# Exploring substitutions in a nanobody against an HPt domain protein

The target is an HPt domain-containing protein from Desulfovibrio subterraneus: MNRPPVLNIHPVLLRLGDDKELFALLLDAFRMDAPKKLRRISGHMADNNYNNARIEAHALKGAAATVGAERIVLLAGELEDLMQQLAALSPSDMTDAITGSLATSAMLQQLASELEDLYEAIDKLHLIPSDPEPD

The starting nanobody, numbered sequentially along its chain: QVQLQESGGGLVQAGGSLRLSCAASGRTFSVKVMAWFRQTPGKEREFVAAIELSEGPTLYADSVKGRLTISRGNAKNTVSLQMNVLKPDDTAVYYCAAYAYPPGRPLKYWGQGTQVTVSS

This is the structural model for those sequences.
Amino acid sequence: MNRPPVLNIHPVLLRLGDDKELFALLLDAFRMDAPKKLRRISGHMADNNYNNARIEAHALKGAAATVGAERIVLLAGELEDLMQQLAALSPSDMTDAITGSLATSAMLQQLASELEDLYEAIDKLHLIPSDPEPD
Amino acid sequence: QVQLQESGGGLVQAGGSLRLSCAASGRTFSVKVMAWFRQTPGKEREFVAAIELSEGPTLYADSVKGRLTISRGNAKNTVSLQMNVLKPDDTAVYYCAAYAYPPGRPLKYWGQGTQVTVSS
């Protein structure tokens, strides 16, 4: 029931041997890549390509786990499971496909919103001092 | 198991209004979409409207757009169908449906239906 943090920094830094420069690079890479994955998921959903959408959601889940973005891990995992369920639907279940697409649209909206919160949290994070030392 | 109970059906004059309600109970934790369908004797069940419960996006059949409005009710896992400017062609049994997405496979549940009769 308790909501995970937007970004869970301590376990990631522990895994990285406290390498803040590496963590900052991983965060930058995630921030540049996650919007592309979201667009690909959305595109696959628009084409009813649920298995390809599932693959992208799985990739986003893994990338989020690497950087400690635990809310994204949960939402991407839920989306992955929903895509797997929809991929298994019979073509003759057209109304079920329509209602499933409504559920996926809502989950994509939630995921996009949580990603924006994450980007804001990353922007506020100071892992590496940028100011030169005074004399 | 999810149980659905519709209410609010009845007889109404053409041009009038009715409000249907449906409440889901039981194991509802994975119910994400609720919908209304309708059926006249001798015809297939027809989609009317659907709503996603968490974020609220809706979808309507073209035949009812602008006259019928689906919304979330005050209680959790409750939806309403506001029916305005009713026509004799709207006469049908209206069924509530709930779509659940637990881990593994999607599940669909139906209510027993409520009769709406629109007299000319």

All structures and outcomes here are computed predictions, untested by experiment.

## Candidate 1

How do the nanobody substitutions Tyr99 to Arg and Tyr101 to Val affect the bound state? They are predicted to destabilise it severely, leaving no reliable pose. In the starting design, these CDR3 tyrosines rest against the target, Tyr99 on Asp96 and Thr99, and Tyr101 on Leu82 and Gln85. Flexible arginine and small valine probably cannot replace those broad rings.

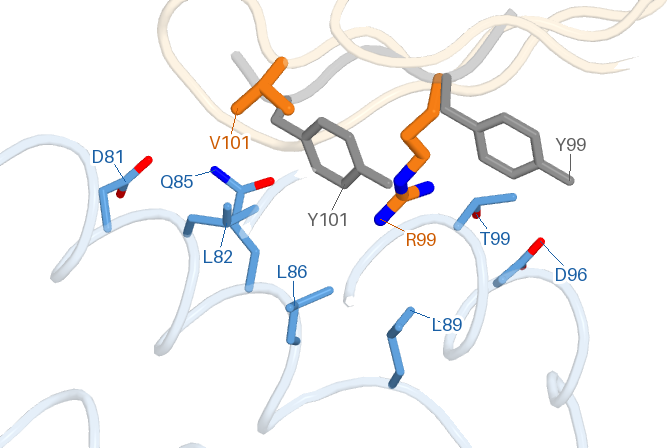
Tyr99 to Arg and Tyr101 to Val overlaid on the earlier pose, with old side chains gray, new ones orange and target residues, including Leu82, Gln85 and Asp96, blue. Here and below, any dashes link polar atoms that lie close in one sampled model; the text goes by what most predictions agree on, which may be fewer bonds.

## Candidate 2

Is binding lower or higher after Lys32 to Arg and Arg105 to Glu? Higher, by prediction, making this the best design so far. In CDR1, Lys32 lay against target Ala103, whereas arginine's longer, branched tip reaches target Glu78 for a salt bridge, Gln110 for a hydrogen bond and Met107 for packing. In CDR3, Arg105 only grazed target Gln85, which Glu105 hydrogen-bonds through its backbone. Arg32 looks the likelier contributor, but both carry forward.

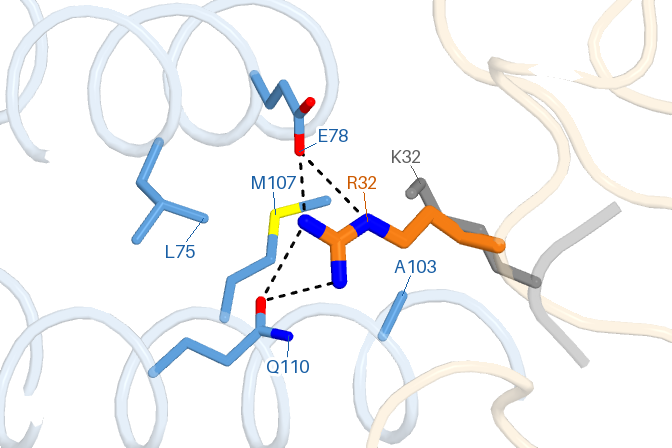
Lys32 to Arg beside target Glu78, Met107 and Gln110.

## Candidate 3

Do Ser54 to Gly and Pro103 to Arg compromise binding? Yes, predicted binding suffers badly, and the pose becomes uncertain. Glycine lacks the hydroxyl with which Ser54, in CDR2, can hydrogen-bond target Gln110. Arginine might seem suited to target Asp81, but it replaces a proline that packs there and may stiffen CDR3.

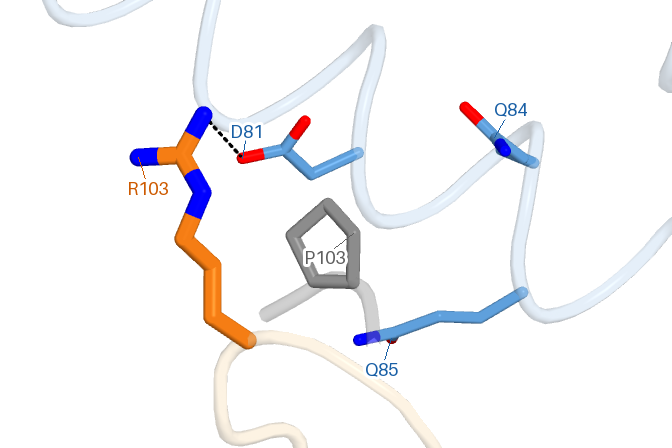
Pro103 to Arg near target Asp81, Gln84 and Gln85.

## Candidate 4

What do Glu52 to Phe and Tyr101 to Gln do to the bound state? The modelled complex is greatly destabilised, with no dependable arrangement. Glu52, in CDR2, fitted against target Leu102 and Ala106, where a rigid ring may be too bulky. Glutamine also gives up the aromatic face that covered target Leu82, Gln85 and Ala103.

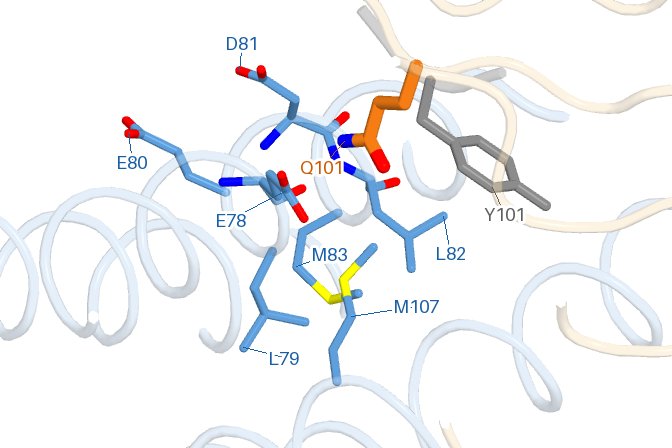
Tyr101 to Gln overlaid on the earlier pose, near target Glu78, Asp81 and Leu82.

## Candidate 5

Does binding fall or rise with Glu55 to Pro and Tyr99 to Asn? It is expected to fall steeply, and no convincing pose emerges. Proline cannot reproduce the hydrogen bond from Glu55 to target Gln110, and it constrains the CDR2 backbone. Asparagine is probably too short to match Tyr99, which packs against target Thr99 and, in the best design so far, hydrogen-bonds target Asp96.

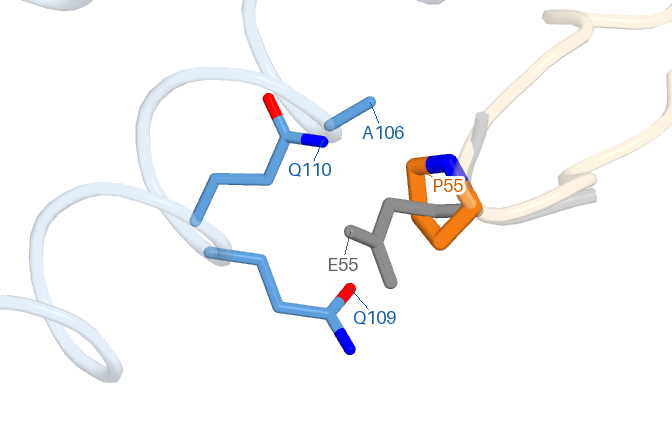
Glu55 to Pro overlaid on the earlier pose, near target Ala106, Gln109 and Gln110.

## Candidate 6

Does Tyr99 to Phe compromise binding? Yes, it is predicted to weaken it. The ring still packs, now on target Thr95 and Thr99, but without a hydroxyl it loses the hydrogen bond to target Asp96. Further away, the nanobody's Arg32 lets go of target Glu78 and Gln110, suggesting a shift across the interface.

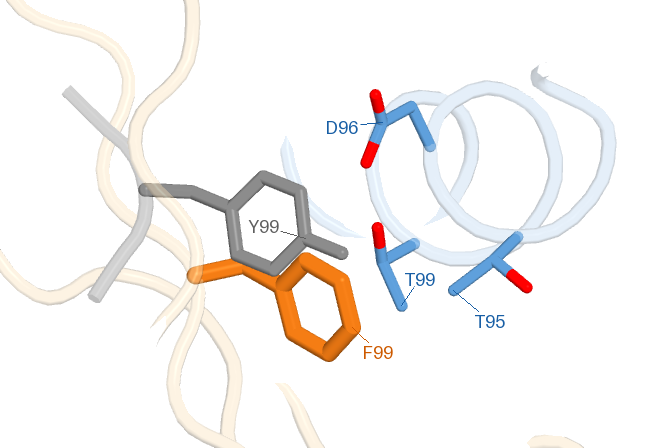
Tyr99 to Phe beside target Thr95, Asp96 and Thr99.

## Candidate 7

How does the bound state respond to Tyr101 to Asn and Lys108 to Arg? It is heavily destabilised in the prediction, which leaves the nanobody's placement unresolved. Arginine keeps the charge that let Lys108 form a salt bridge with target Asp96. The more suspect substitution is therefore Asn101, which offers little surface for covering target Leu82 and Ala103.

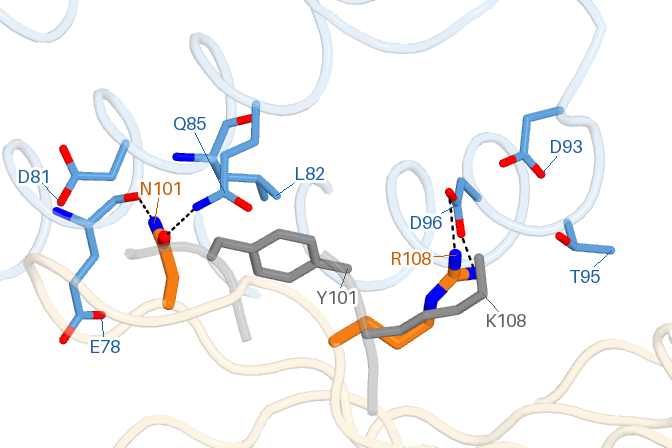
Tyr101 to Asn and Lys108 to Arg near target Leu82, Gln85 and Asp96.

## Candidate 8

Is binding lower or higher after Glu55 to Phe and Tyr101 to Phe? Much lower, as modelled, with no trustworthy pose. Phe101 keeps the ring, so its missing hydroxyl may matter. However, Phe55 also forfeits a hydrogen bond to target Gln110, and the two effects cannot be separated.

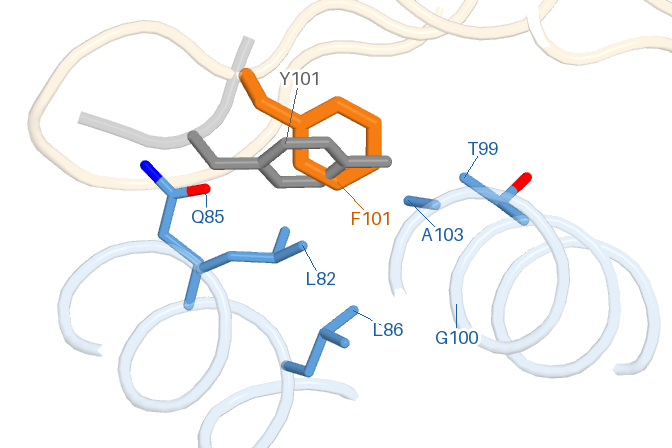
Tyr101 to Phe among target Leu82, Gln85, Gly100 and Ala103.

## Candidate 9

Do Arg32 to Leu and Glu105 to Tyr impair binding? Yes, the predicted loss is large, and the docking becomes doubtful. Leucine can supply neither the salt bridge to target Glu78 nor the hydrogen bond to target Gln110. Glu105 engaged target Gln85 through its backbone, so the cost of tyrosine there is less clear.

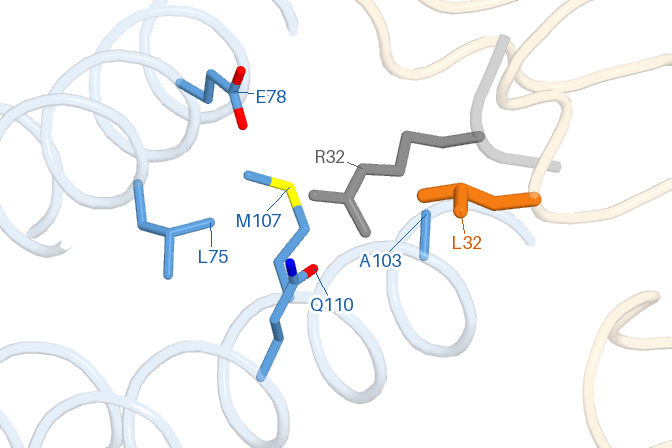
Arg32 to Leu near target Glu78, Met107 and Gln110.

## Candidate 10

What is the impact of Ser54 to Gly and Tyr99 to Phe on the bound state? It is predicted to be strongly destabilised, with no credible pose. The pair removes hydroxyls that served target Gln110 and Asp96. Phe99 alone preserved a pose, so Gly54 probably adds real damage, through the lost hydrogen bond or a looser CDR2.

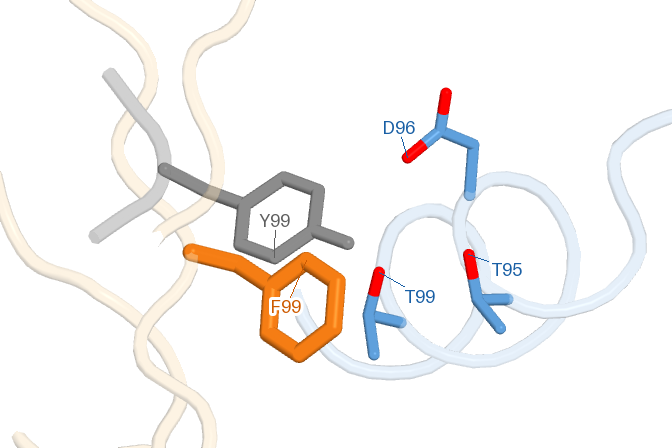
Tyr99 to Phe near target Thr95, Asp96 and Thr99.

## Candidate 11

Is binding weaker or stronger after Pro103 to Gln? Far weaker, by prediction, and the nanobody finds no well-defined position. Pro103 only packed against target Asp81, which hardly explains so large an effect. With arginine also unsuccessful here, albeit in a pair, proline's likely job is to hold CDR3 in shape.

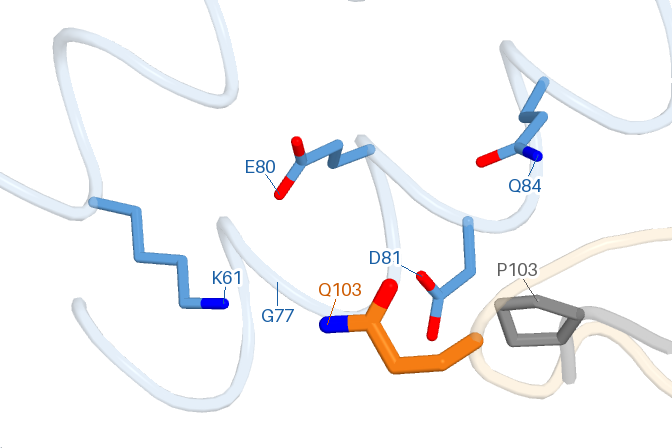
Pro103 to Gln overlaid on the earlier pose, near target Glu80, Asp81 and Gln84.

## Candidate 12

Do Arg32 to Lys and Leu107 to Tyr compromise binding? Yes, computed binding drops sharply and the pose is left in doubt. Lysine may fall short of target Glu78 and Gln110, yet the starting design docked with it. That casts suspicion on Tyr107, which may crowd the spot where leucine met target Gln85 and Asp96.

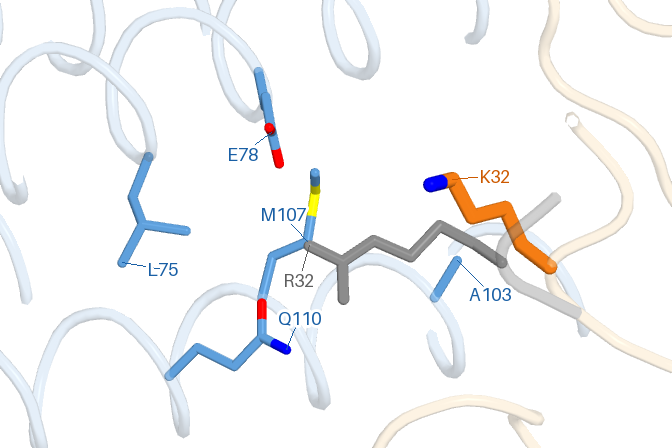
Arg32 to Lys near target Glu78, Ala103 and Gln110.

## Candidate 13

How do Val33 to Tyr and Pro102 to Lys affect the bound state? They greatly destabilise the modelled complex, whose geometry becomes unreliable. Val33, in CDR1, sits against target Ala103, perhaps with no room for a ring. Lysine at 102 could loosen the CDR3 backbone where it hydrogen-bonds target Gln85.

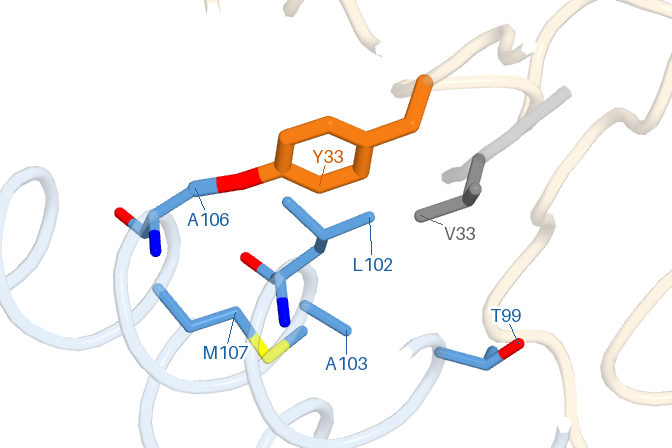
Val33 to Tyr near target Thr99, Leu102 and Ala103.

## Candidate 14

Is binding lower or higher after Pro106 to Ile? Higher, the prediction says, and this becomes the best design so far. Pro106 had no lasting contact, while isoleucine extends from CDR3 onto target Gln85 and Leu89. Nanobody Tyr101 also gains a hydrogen bond to the backbone of target Thr99. The added packing apparently outweighs losing the links from Arg32 to target Glu78 and from Tyr99 to target Asp96.

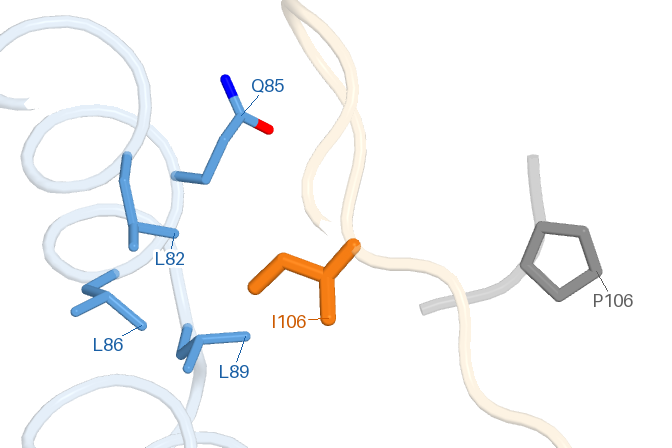
Pro106 to Ile, with the old nanobody overlaid on the new pose, near target Gln85 and Leu89.

## Candidate 15

Do Pro57 to Leu and Tyr99 to Phe compromise binding? No, they are predicted to strengthen it, and both join the best design so far. In CDR2, Pro57 touched target Leu102, whereas leucine lies against target Ser105 and Ala106. Phe99 packs on target Thr95 and Thr99. Nanobody Arg32 regains its salt bridge to target Glu78, and Glu55 adds a hydrogen bond to target Gln109.

Phe99 was costly earlier, but this time Tyr99 had already lost its hydrogen bond to target Asp96, perhaps making the hydroxyl dispensable. Neither substitution can be credited alone.

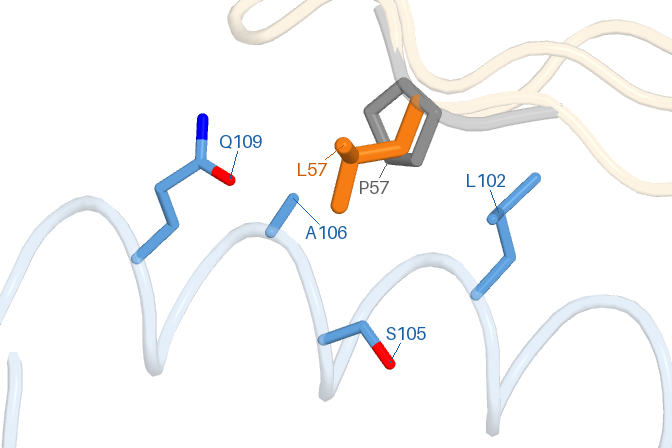
Pro57 to Leu beside target Leu102, Ser105 and Ala106.

## Candidate 16

What does Glu105 to Arg do to the bound state? Its predicted stability is essentially unaltered, so Glu105 stays. Either residue merely brushes target Asp81 and Gln85, which probably explains why reversing the charge matters so little. This also hints that Arg32 drove the gain in candidate 2.

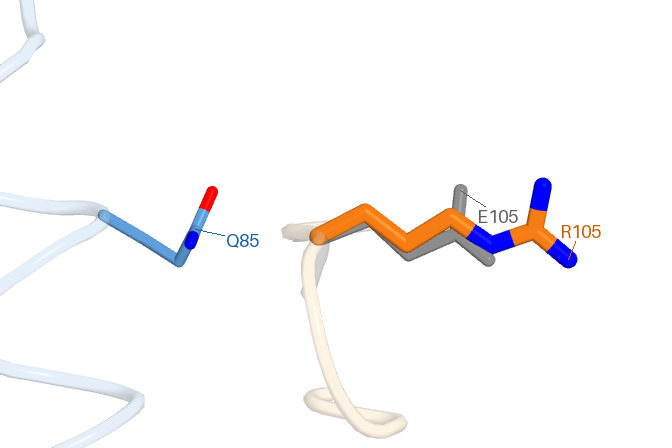
Glu105 to Arg near target Gln85.

## Candidate 17

Is binding lower or higher after Leu59 to Trp and Ile106 to Leu? Much lower, as predicted, although a pose survives. Trp59 adds target Ile98 to leucine's contact with target Leu102. Leu106 keeps target Gln85 but trades target Asp96 for Leu89, and nanobody Glu55 loses its hydrogen bond to target Gln109. These contacts do not fully explain the drop, though tryptophan's bulk may disturb CDR2.

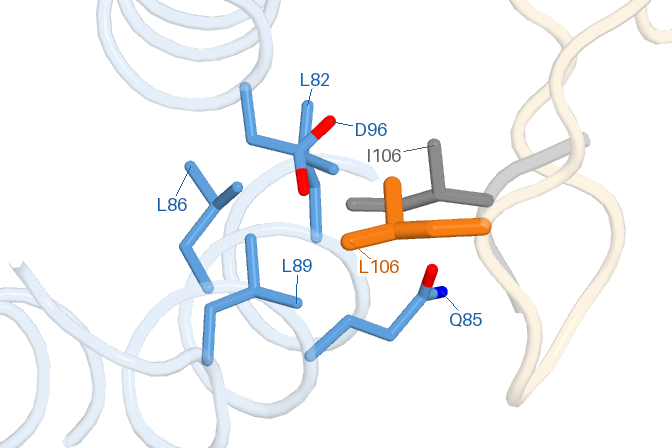
Ile106 to Leu near target Gln85, Leu89 and Asp96.

## What this target wants from a binder

The best design overall is candidate 15, predicted to bind far better than the start, with a confidently modelled interface. It carries Lys32 to Arg, Pro57 to Leu, Tyr99 to Phe, Arg105 to Glu and Pro106 to Ile.

Its sequence: QVQLQESGGGLVQAGGSLRLSCAASGRTFSVRVMAWFRQTPGKEREFVAAIELSEGLTLYADSVKGRLTISRGNAKNTVSLQMNVLKPDDTAVYYCAAFAYPPGEILKYWGQGTQVTVSS

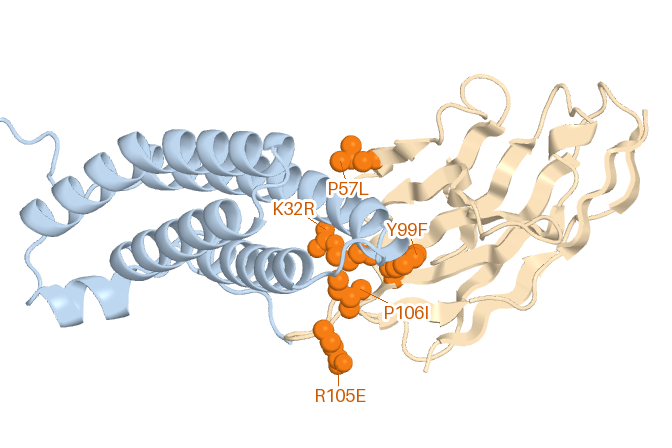
The final complex, with the target pale blue, the nanobody pale orange and side chains that differ from the start as orange spheres.

The predictions favor polar anchors around a closely packed patch on the target's helices. Nanobody Arg32 and Lys108 offer positive charges to target Glu78 and Asp96, while Ser54 and Glu55 provide hydrogen bonds to target Gln110. Between them, the favored design places a ring at 99 against target Thr95 and Thr99, and tyrosine at 101 over target Leu82 and Ala103. Modest aliphatic side chains suit 33, 57, 59 and 106, with isoleucine at 106 meeting target Gln85. Position 105 accepts either charge.

The predictions argue against replacing Pro103. More tentatively, since these substitutions came in pairs, they discourage altering Tyr101, losing the ring at 99, stripping polar groups from 32, 54 or 55, and putting bulky aromatics at 33, 52, 59 or 107.